# Side-chain changes in a minibinder against the PhiH1 repressor

The surface this binder covered on the phage PhiH1 repressor protein from Halalkalicoccus ran from a leucine-rich helix near the N-terminus to a more polar patch of glutamine, histidine, arginine and glutamate side chains. The binder had 69 residues and three helices, with helix 2 lying across both regions.

Target sequence: MSDGLLSRLVRGGFREQQARLRIDWMTHTDERVMEQLVEGPMRPAEIATSLEKSEEYVADRCRQLAIRDLLEREGGEYRLAERGRAYLSGELDPEELAD

Starting binder: DPFTFDELKRLHAELLPRAEGDLMAAYLLKAVWYNWLDFARRPGVSPEERAAARRYAEEASKRVSRVLN

Co-folded model of the target and the binder:
């Protein structure tokens, strides 16, 4: 039973992960930042607290994500853009984000 | 076909304890993380299942973060 599920996951999961690995600039923290913003906008300080990362580092990641239209800045907060939602859901082709 | 809640729970339970000692399991757990996020956005998912999926996604993300960059 679990062998069938693992096999299904391997075929789908590794293909997506291999494509995402070609996004050289993106870190795992970038994906965690986007996940934090699924439910609404947050300030970089709030995100940093949740992720246990420095605010300076998270602010830089938010800026990098916004440059690529994955986040949108709203005053002192960021929100997850439609493109960022598509990325997290697997609907965005990772090749569109490779530099 | 998308994974059901129970299928993701079984994958999550199997992969979570293995992820720190097995790099392959860590990458598979990352795939489970993405599938939890996908599950949480589906129409028709109960509020209880949606909240659970988000909690599972966070757990997987934290474990993967300890192992992968």

All structures and effects on binding here were computed predictions, not measurements. Each mutant was built from and compared with the parent sequence, meaning the best design up to that point.

## Helix 2 and the polar patch

The first mutant combined Ala19Leu, Val32Ala and Tyr34Asp, and it was predicted to bind worse. No reliable pose emerged. In the parent, binder Val32 had rested on target Leu9, Tyr34 had hydrogen-bonded to target Arg20 and Glu31, and Ala19 had made no lasting contact. Shortening two interface side chains could have been responsible, but the three mutations could not be separated.

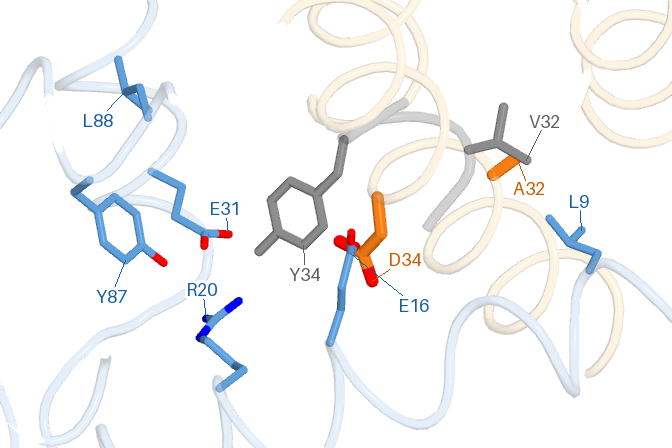
Tyr34Asp and Val32Ala near target Leu9, Arg20 and Glu31, with old side chains in gray, new ones in orange and target residues in blue. In every panel, a dashed line is a polar contact in that particular model; the text follows the consensus of the predictions, so the two can differ.

With Tyr34Val alone, predicted binding was weaker, and the binder's placement was again uncertain. The tyrosine had both leaned on target Arg20 and hydrogen-bonded to it and Glu31. Valine is short and has no polar group, so it probably could do neither job.

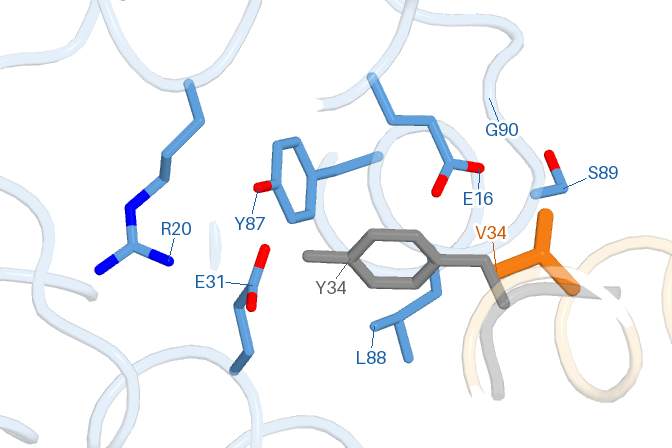
Tyr34Val with target Glu16, Arg20 and Glu31.

Lys30Ala was expected to hurt, and it gave no dependable complex. The binder's lysine had lain along target Gln17 and His28 and formed a salt bridge with Glu31. Alanine removed both the long carbon chain and the charge, and either loss could have mattered.

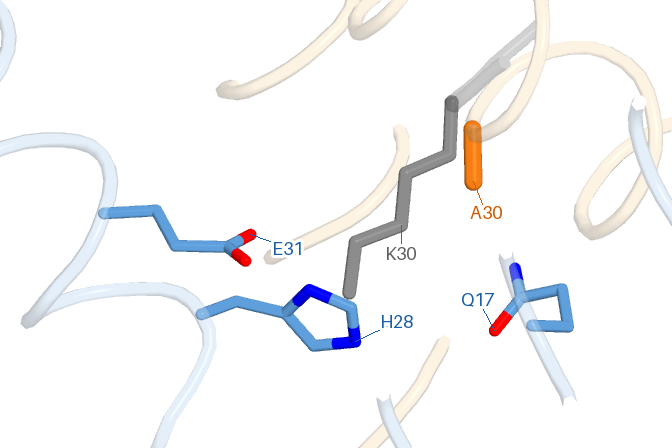
Lys30Ala with target Gln17, His28 and Glu31.

## The C-terminus and the region around target His28

Asn69Pro, at the binder's last residue, was predicted to bind much more tightly. Asn69 had made a backbone hydrogen bond with target His28, and Pro69 kept that while also bonding to the backbone of Thr29. Binder Lys30 gained a hydrogen bond to target His28 and Tyr34 settled against target Gln17, although the salt bridge from binder Arg54 to target Glu39 disappeared. Proline restricts the backbone, which may have held the terminal oxygens in a good position to accept hydrogen bonds. This mutant became the parent sequence.

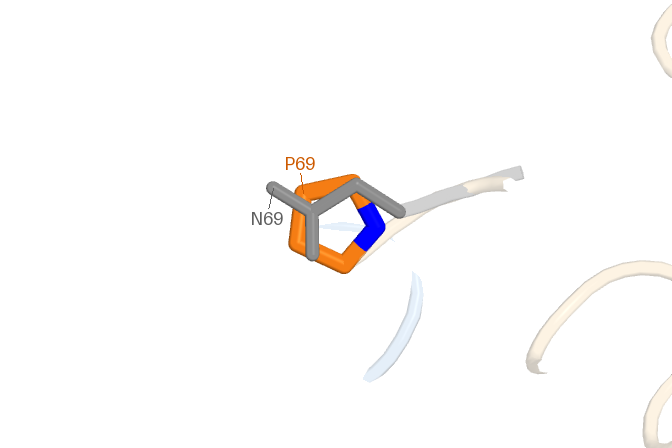
Asn69Pro, with no target residue near enough to be drawn.

Ala31Gly left computed binding about the same and was not kept. The alanine had touched target Leu9 and Gly13, whereas glycine only grazed Leu9 and Gln17. Binder Met24 and Tyr27 also came away from target Phe14, and Tyr27 lost its packing against Gln17. The methyl group apparently contributed little.

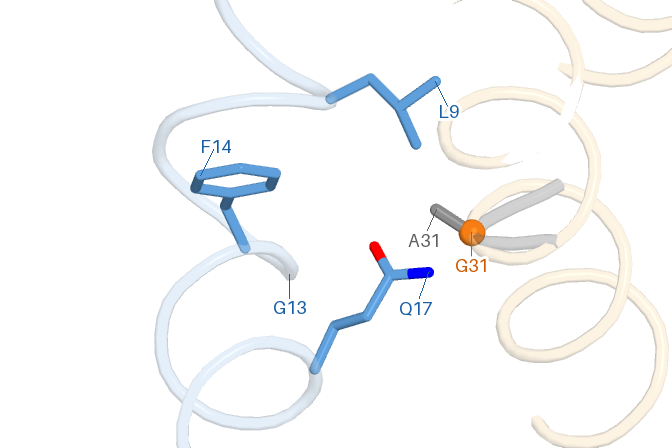
Ala31Gly with target Leu9, Gly13, Phe14 and Gln17.

Lys30Arg sent computed binding sharply down. Arginine preserved the salt bridge to target Glu31 and the packing against Gln17 and His28, but not the hydrogen bond to His28. Other contacts went too, including the salt bridge from binder Lys62 to target Glu52. Positive charge was evidently not enough, and lysine's compact amino group may have fitted where the broad guanidinium did not.

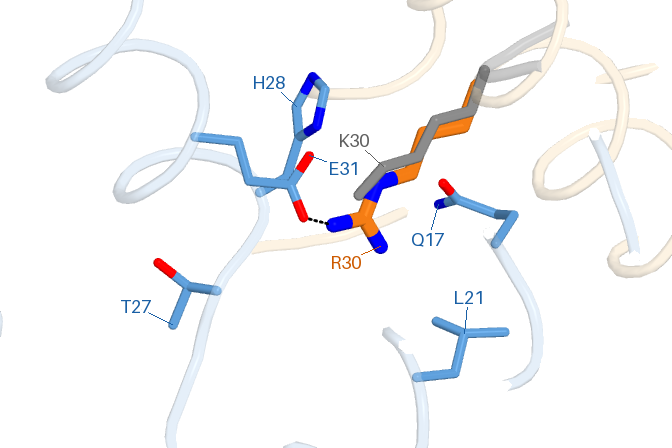
Lys30Arg with target Gln17, His28 and Glu31.

## Contacts spread over the three helices

Together, Tyr27Phe, Glu58Tyr and Ser65Asn were predicted to bind far more weakly. The pose shifted. Binder Tyr27 had touched target Phe14, Gln17 and Leu21, but Phe27 held no consistent contact. Ser65 had hydrogen-bonded to target Arg32 and Lys53, whereas Asn65 bonded to His28 and Glu35. Position 58 stayed peripheral, and binder Lys30 lost its packing against target Gln17 and His28. The new hydrogen bonds apparently did not make up for the displacement, which could not be pinned on one mutation.

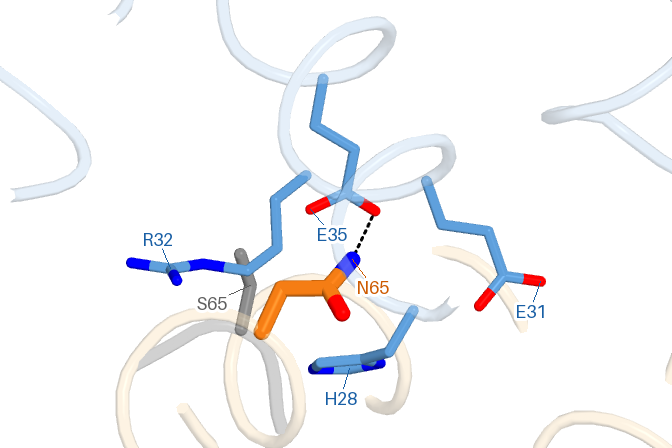
Ser65Asn with target His28, Glu31, Arg32 and Glu35, with the old binder laid onto the new pose.

For Arg10His with Tyr27Phe and Leu28Val, predicted binding was weaker. This time binder Phe27 reproduced the tyrosine's contacts, and His10 stayed on target Leu5 while adding Ser2. Val28 touched target Val10 in place of Leu9, leucine's former partner. Poorer coverage of Leu9 was a plausible cause, though Leu28Val was not tested alone.

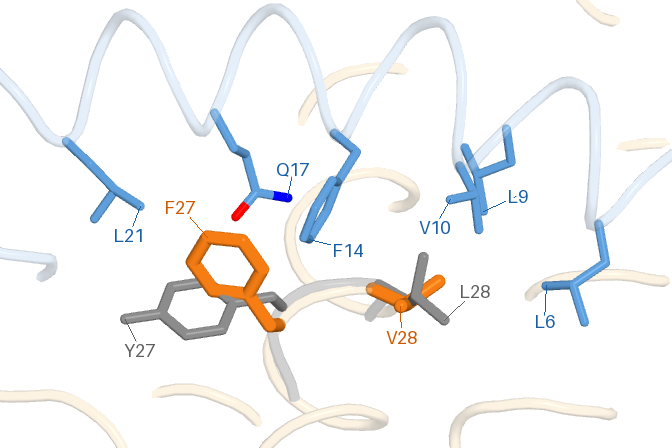
Tyr27Phe and Leu28Val with target Leu9, Val10, Phe14, Gln17 and Leu21.

Ala26Leu was predicted to bind better and became the parent sequence. Neither residue made steady contact with the target, and the only gain was the return of the salt bridge from binder Arg54 to target Glu39. The contacts did not really explain the result, although leucine might have steadied helix 2 within the binder.

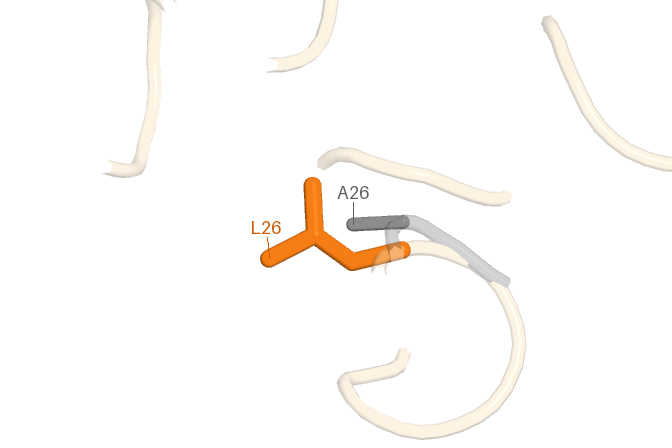
Ala26Leu, with no target residue within drawing range.

## The target's N-terminal helix and its neighbors

Asp1Glu made no appreciable difference to predicted binding and was set aside. Both residues hydrogen-bonded to target Arg8 through the backbone, so side-chain length probably mattered little. Binder Arg54 lost its salt bridge to target Glu39 again, which suggested that this pair was of little importance.

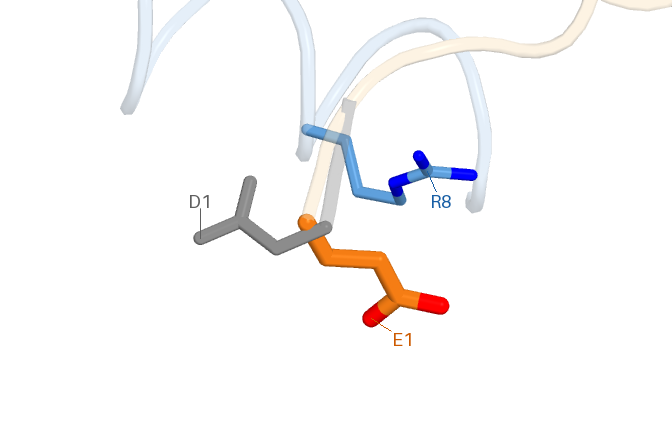
Asp1Glu with target Arg8.

Computed binding went down with Arg10Gln, Leu11Met and Tyr34Lys. Binder Gln10 stayed on target Leu5 and added Met1. Met11 also reached target Met1 and retained Leu5 and Leu9, but lost Leu6. Lys34 formed salt bridges with target Glu16 and Glu31, giving up the tyrosine's packing against Gln17 and its hydrogen bond to Arg20. Binder Tyr27 also lost its hold on target Gln17 and Leu21. As with valine, losing the ring at position 34 may have been costly, though the other mutations could have contributed.

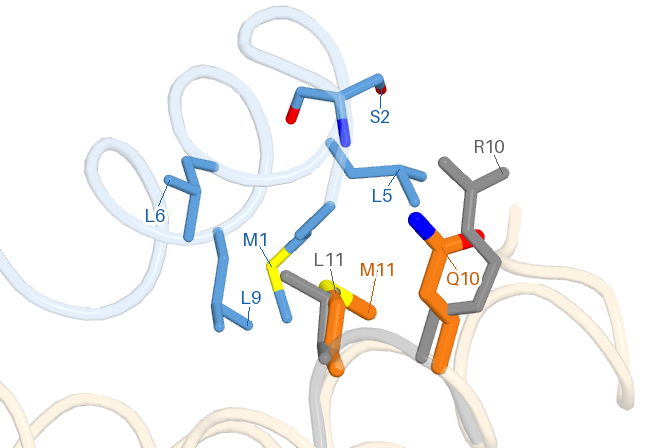
Leu11Met and Arg10Gln with target Met1, Leu5, Leu6 and Leu9.

The mutant carrying Leu11Met, Ser61Gly and Lys62Tyr was predicted to bind much worse. Binder Met11 covered target Leu5 and Leu9 but missed Leu6. Ser61 had hydrogen-bonded to target Arg32 and, through its backbone, to His28, while glycine merely brushed Arg32. Tyr62 replaced the salt bridge to target Glu52 with packing and a hydrogen bond. Glycine tends to loosen helices, so a less stable helix 3 with weaker polar contacts was one possible explanation.

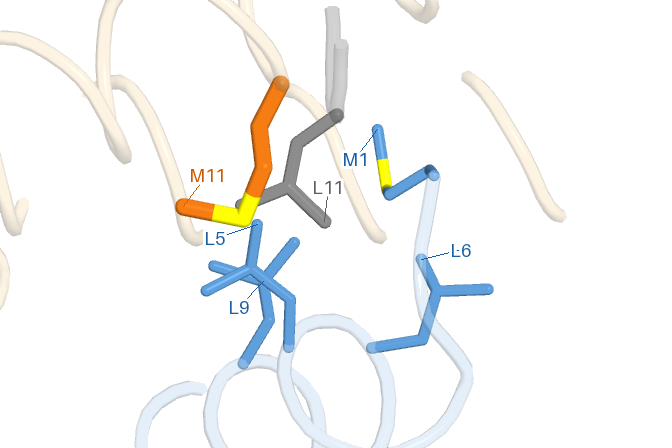
Leu11Met with target Met1, Leu5, Leu6 and Leu9.

Leu11Lys, Lys30Arg and Ala31Val together were expected to hurt a great deal, and no trustworthy pose was found. Lys30Arg had already been strongly unfavorable alone. In addition, a charge replaced the leucine that had nestled among target Leu5, Leu6 and Leu9, and a β-branched residue, less suited to a helix, replaced the alanine facing Leu9. Their separate effects remained unknown.

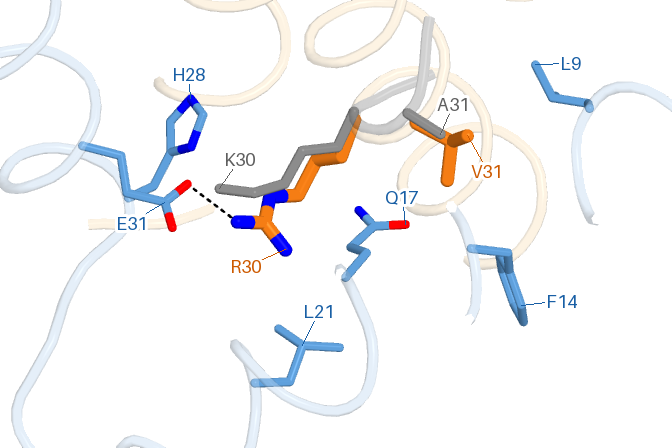
Lys30Arg and Ala31Val with target Leu9, Gln17, His28 and Glu31.

With Asp1Glu, Leu11Met and Ala31Phe, predicted binding was stronger, and all three entered the parent sequence. Binder Ala31 had touched only target Leu9, but Phe31 extended to Gln17, Gln18 and Leu21. Met11 kept target Leu5, Leu6 and Leu9 and added Met1, while Glu1 lost the backbone bond to target Arg8. Binder Asn35 gained a hydrogen bond to target Gln17, and Arg41 gained one to the backbone of target Leu88, though Tyr27 lost its backbone bond to Gln17. The ring filling space that alanine had left empty was an attractive explanation. However, neither Ala31Phe nor Leu11Met was tried alone, so the credit belonged to the combination.

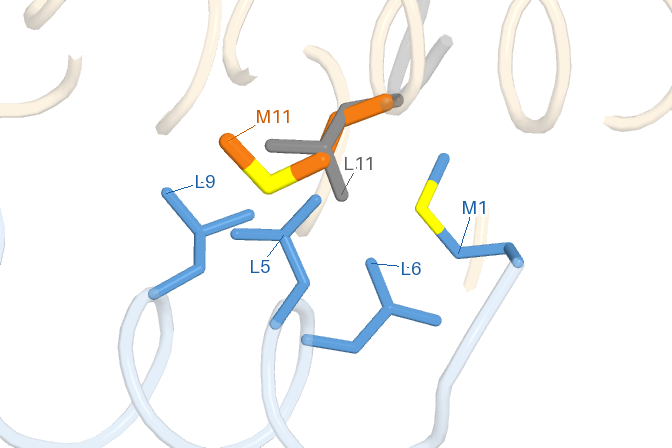
Leu11Met beside target Met1, Leu5, Leu6 and Leu9.

Glu7Asp was predicted to bind about as well as the parent and was not adopted. The shorter acid still lay against target Leu5 and formed the salt bridge with Arg8, so either length appeared to serve.

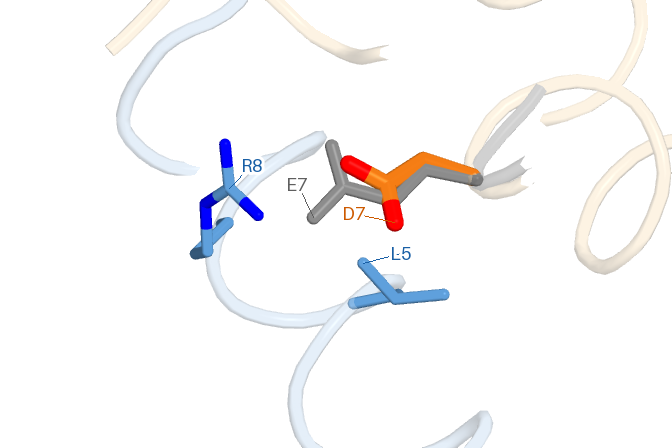
Glu7Asp with target Leu5 and Arg8.

## The aromatic face of helix 2

Tyr27Phe on its own left computed binding essentially unchanged, and the tyrosine stayed. Both rings rested on target Leu21, so the hydroxyl seemed dispensable in this parent. That hinted that the accompanying mutations had caused the earlier losses involving Tyr27Phe, although those mutants had a different parent.

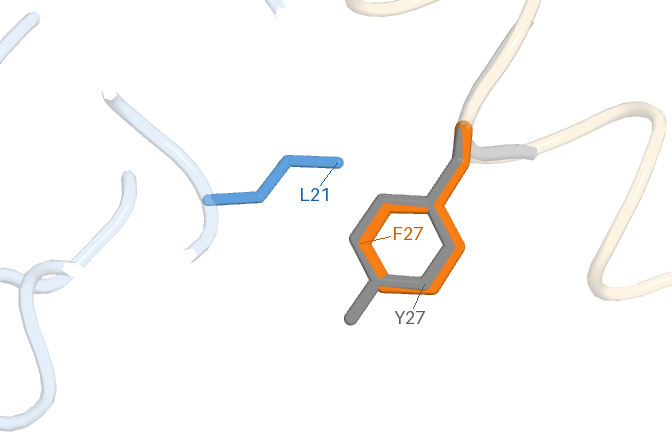
Tyr27Phe with target Leu21.

Predicted binding was far weaker with Phe3Gln, Phe31Ile and Tyr34Glu. Binder Phe3 had covered target Leu5, Arg8 and Leu9, but glutamine only skimmed the leucines. Ile31 touched target Leu9, Gly13 and Gln17 without reaching Gln18 or Leu21. Glu34 formed a salt bridge with target Arg20, but it sat near the like charge of Glu35 and lost the tyrosine's broad packing and its hydrogen bond to Glu31. Binder Glu7, Leu28 and Lys30 lost contacts as well. Reduced packing and charge repulsion probably both contributed, in unknown shares.

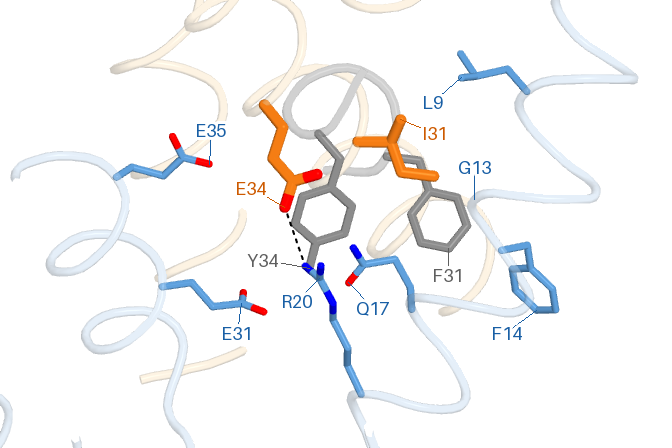
Phe31Ile and Tyr34Glu with target Leu9, Gln17, Arg20, Glu31 and Glu35.

Trp33Asn had little effect on predicted binding and was not carried forward. The tryptophan had lain across target His28, Glu31 and Arg32, while asparagine made no persistent contact. Binder Ser61 gained a hydrogen bond to target His28 and Arg10 touched target Leu5, which may have compensated. Alternatively, the large ring may have added little on that polar surface.

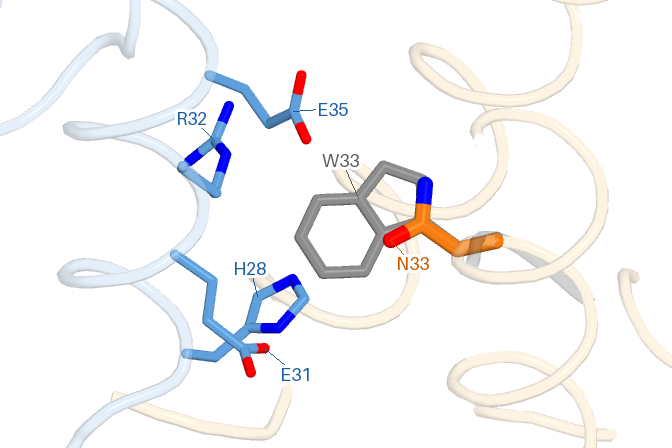
Trp33Asn with target His28, Glu31, Arg32 and Glu35.

## What the target wants from a binder

The best design carried Asp1Glu, Leu11Met, Ala26Leu, Ala31Phe and Asn69Pro. It was predicted to bind far more tightly than the starting binder, with a confidently modelled interface.

Final binder: EPFTFDELKRMHAELLPRAEGDLMALYLLKFVWYNWLDFARRPGVSPEERAAARRYAEEASKRVSRVLP

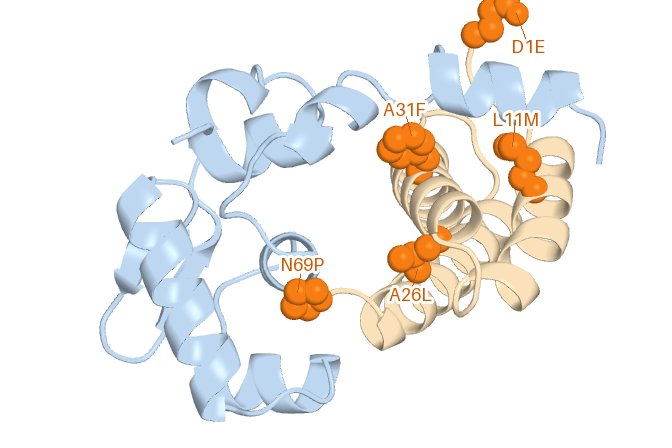
The final complex, with the target in pale blue, the binder in pale orange and side chains that differ from the start as orange spheres.

The predictions favored hydrophobic cover for target Leu5, Leu6 and Leu9, supplied by binder Phe3, Met11, Leu28 and Val32, with Phe31 extending toward target Leu21. Support for these residues came from their contacts and from combined mutations.

Single mutations gave firmer support to lysine at binder position 30, between target His28 and Glu31, and to tyrosine at 34, offering both a ring and a hydroxyl near target Arg20 and Glu31. They also favored proline at 69, against the backbone of target His28 and Thr29, and leucine at 26, for unclear reasons. Binder Ser61 and Ser65 bonded to target His28 and Arg32, and both mutants that replaced one of them fared much worse, alongside other changes.

There was latitude for either acid at binder positions 1 and 7, phenylalanine at 27 and asparagine at 33. The predictions argued against alanine or arginine at 30 and against giving up Tyr34, even for a new salt bridge. More tentatively, they discouraged small or polar side chains facing the target's leucines and glycine in helix 3.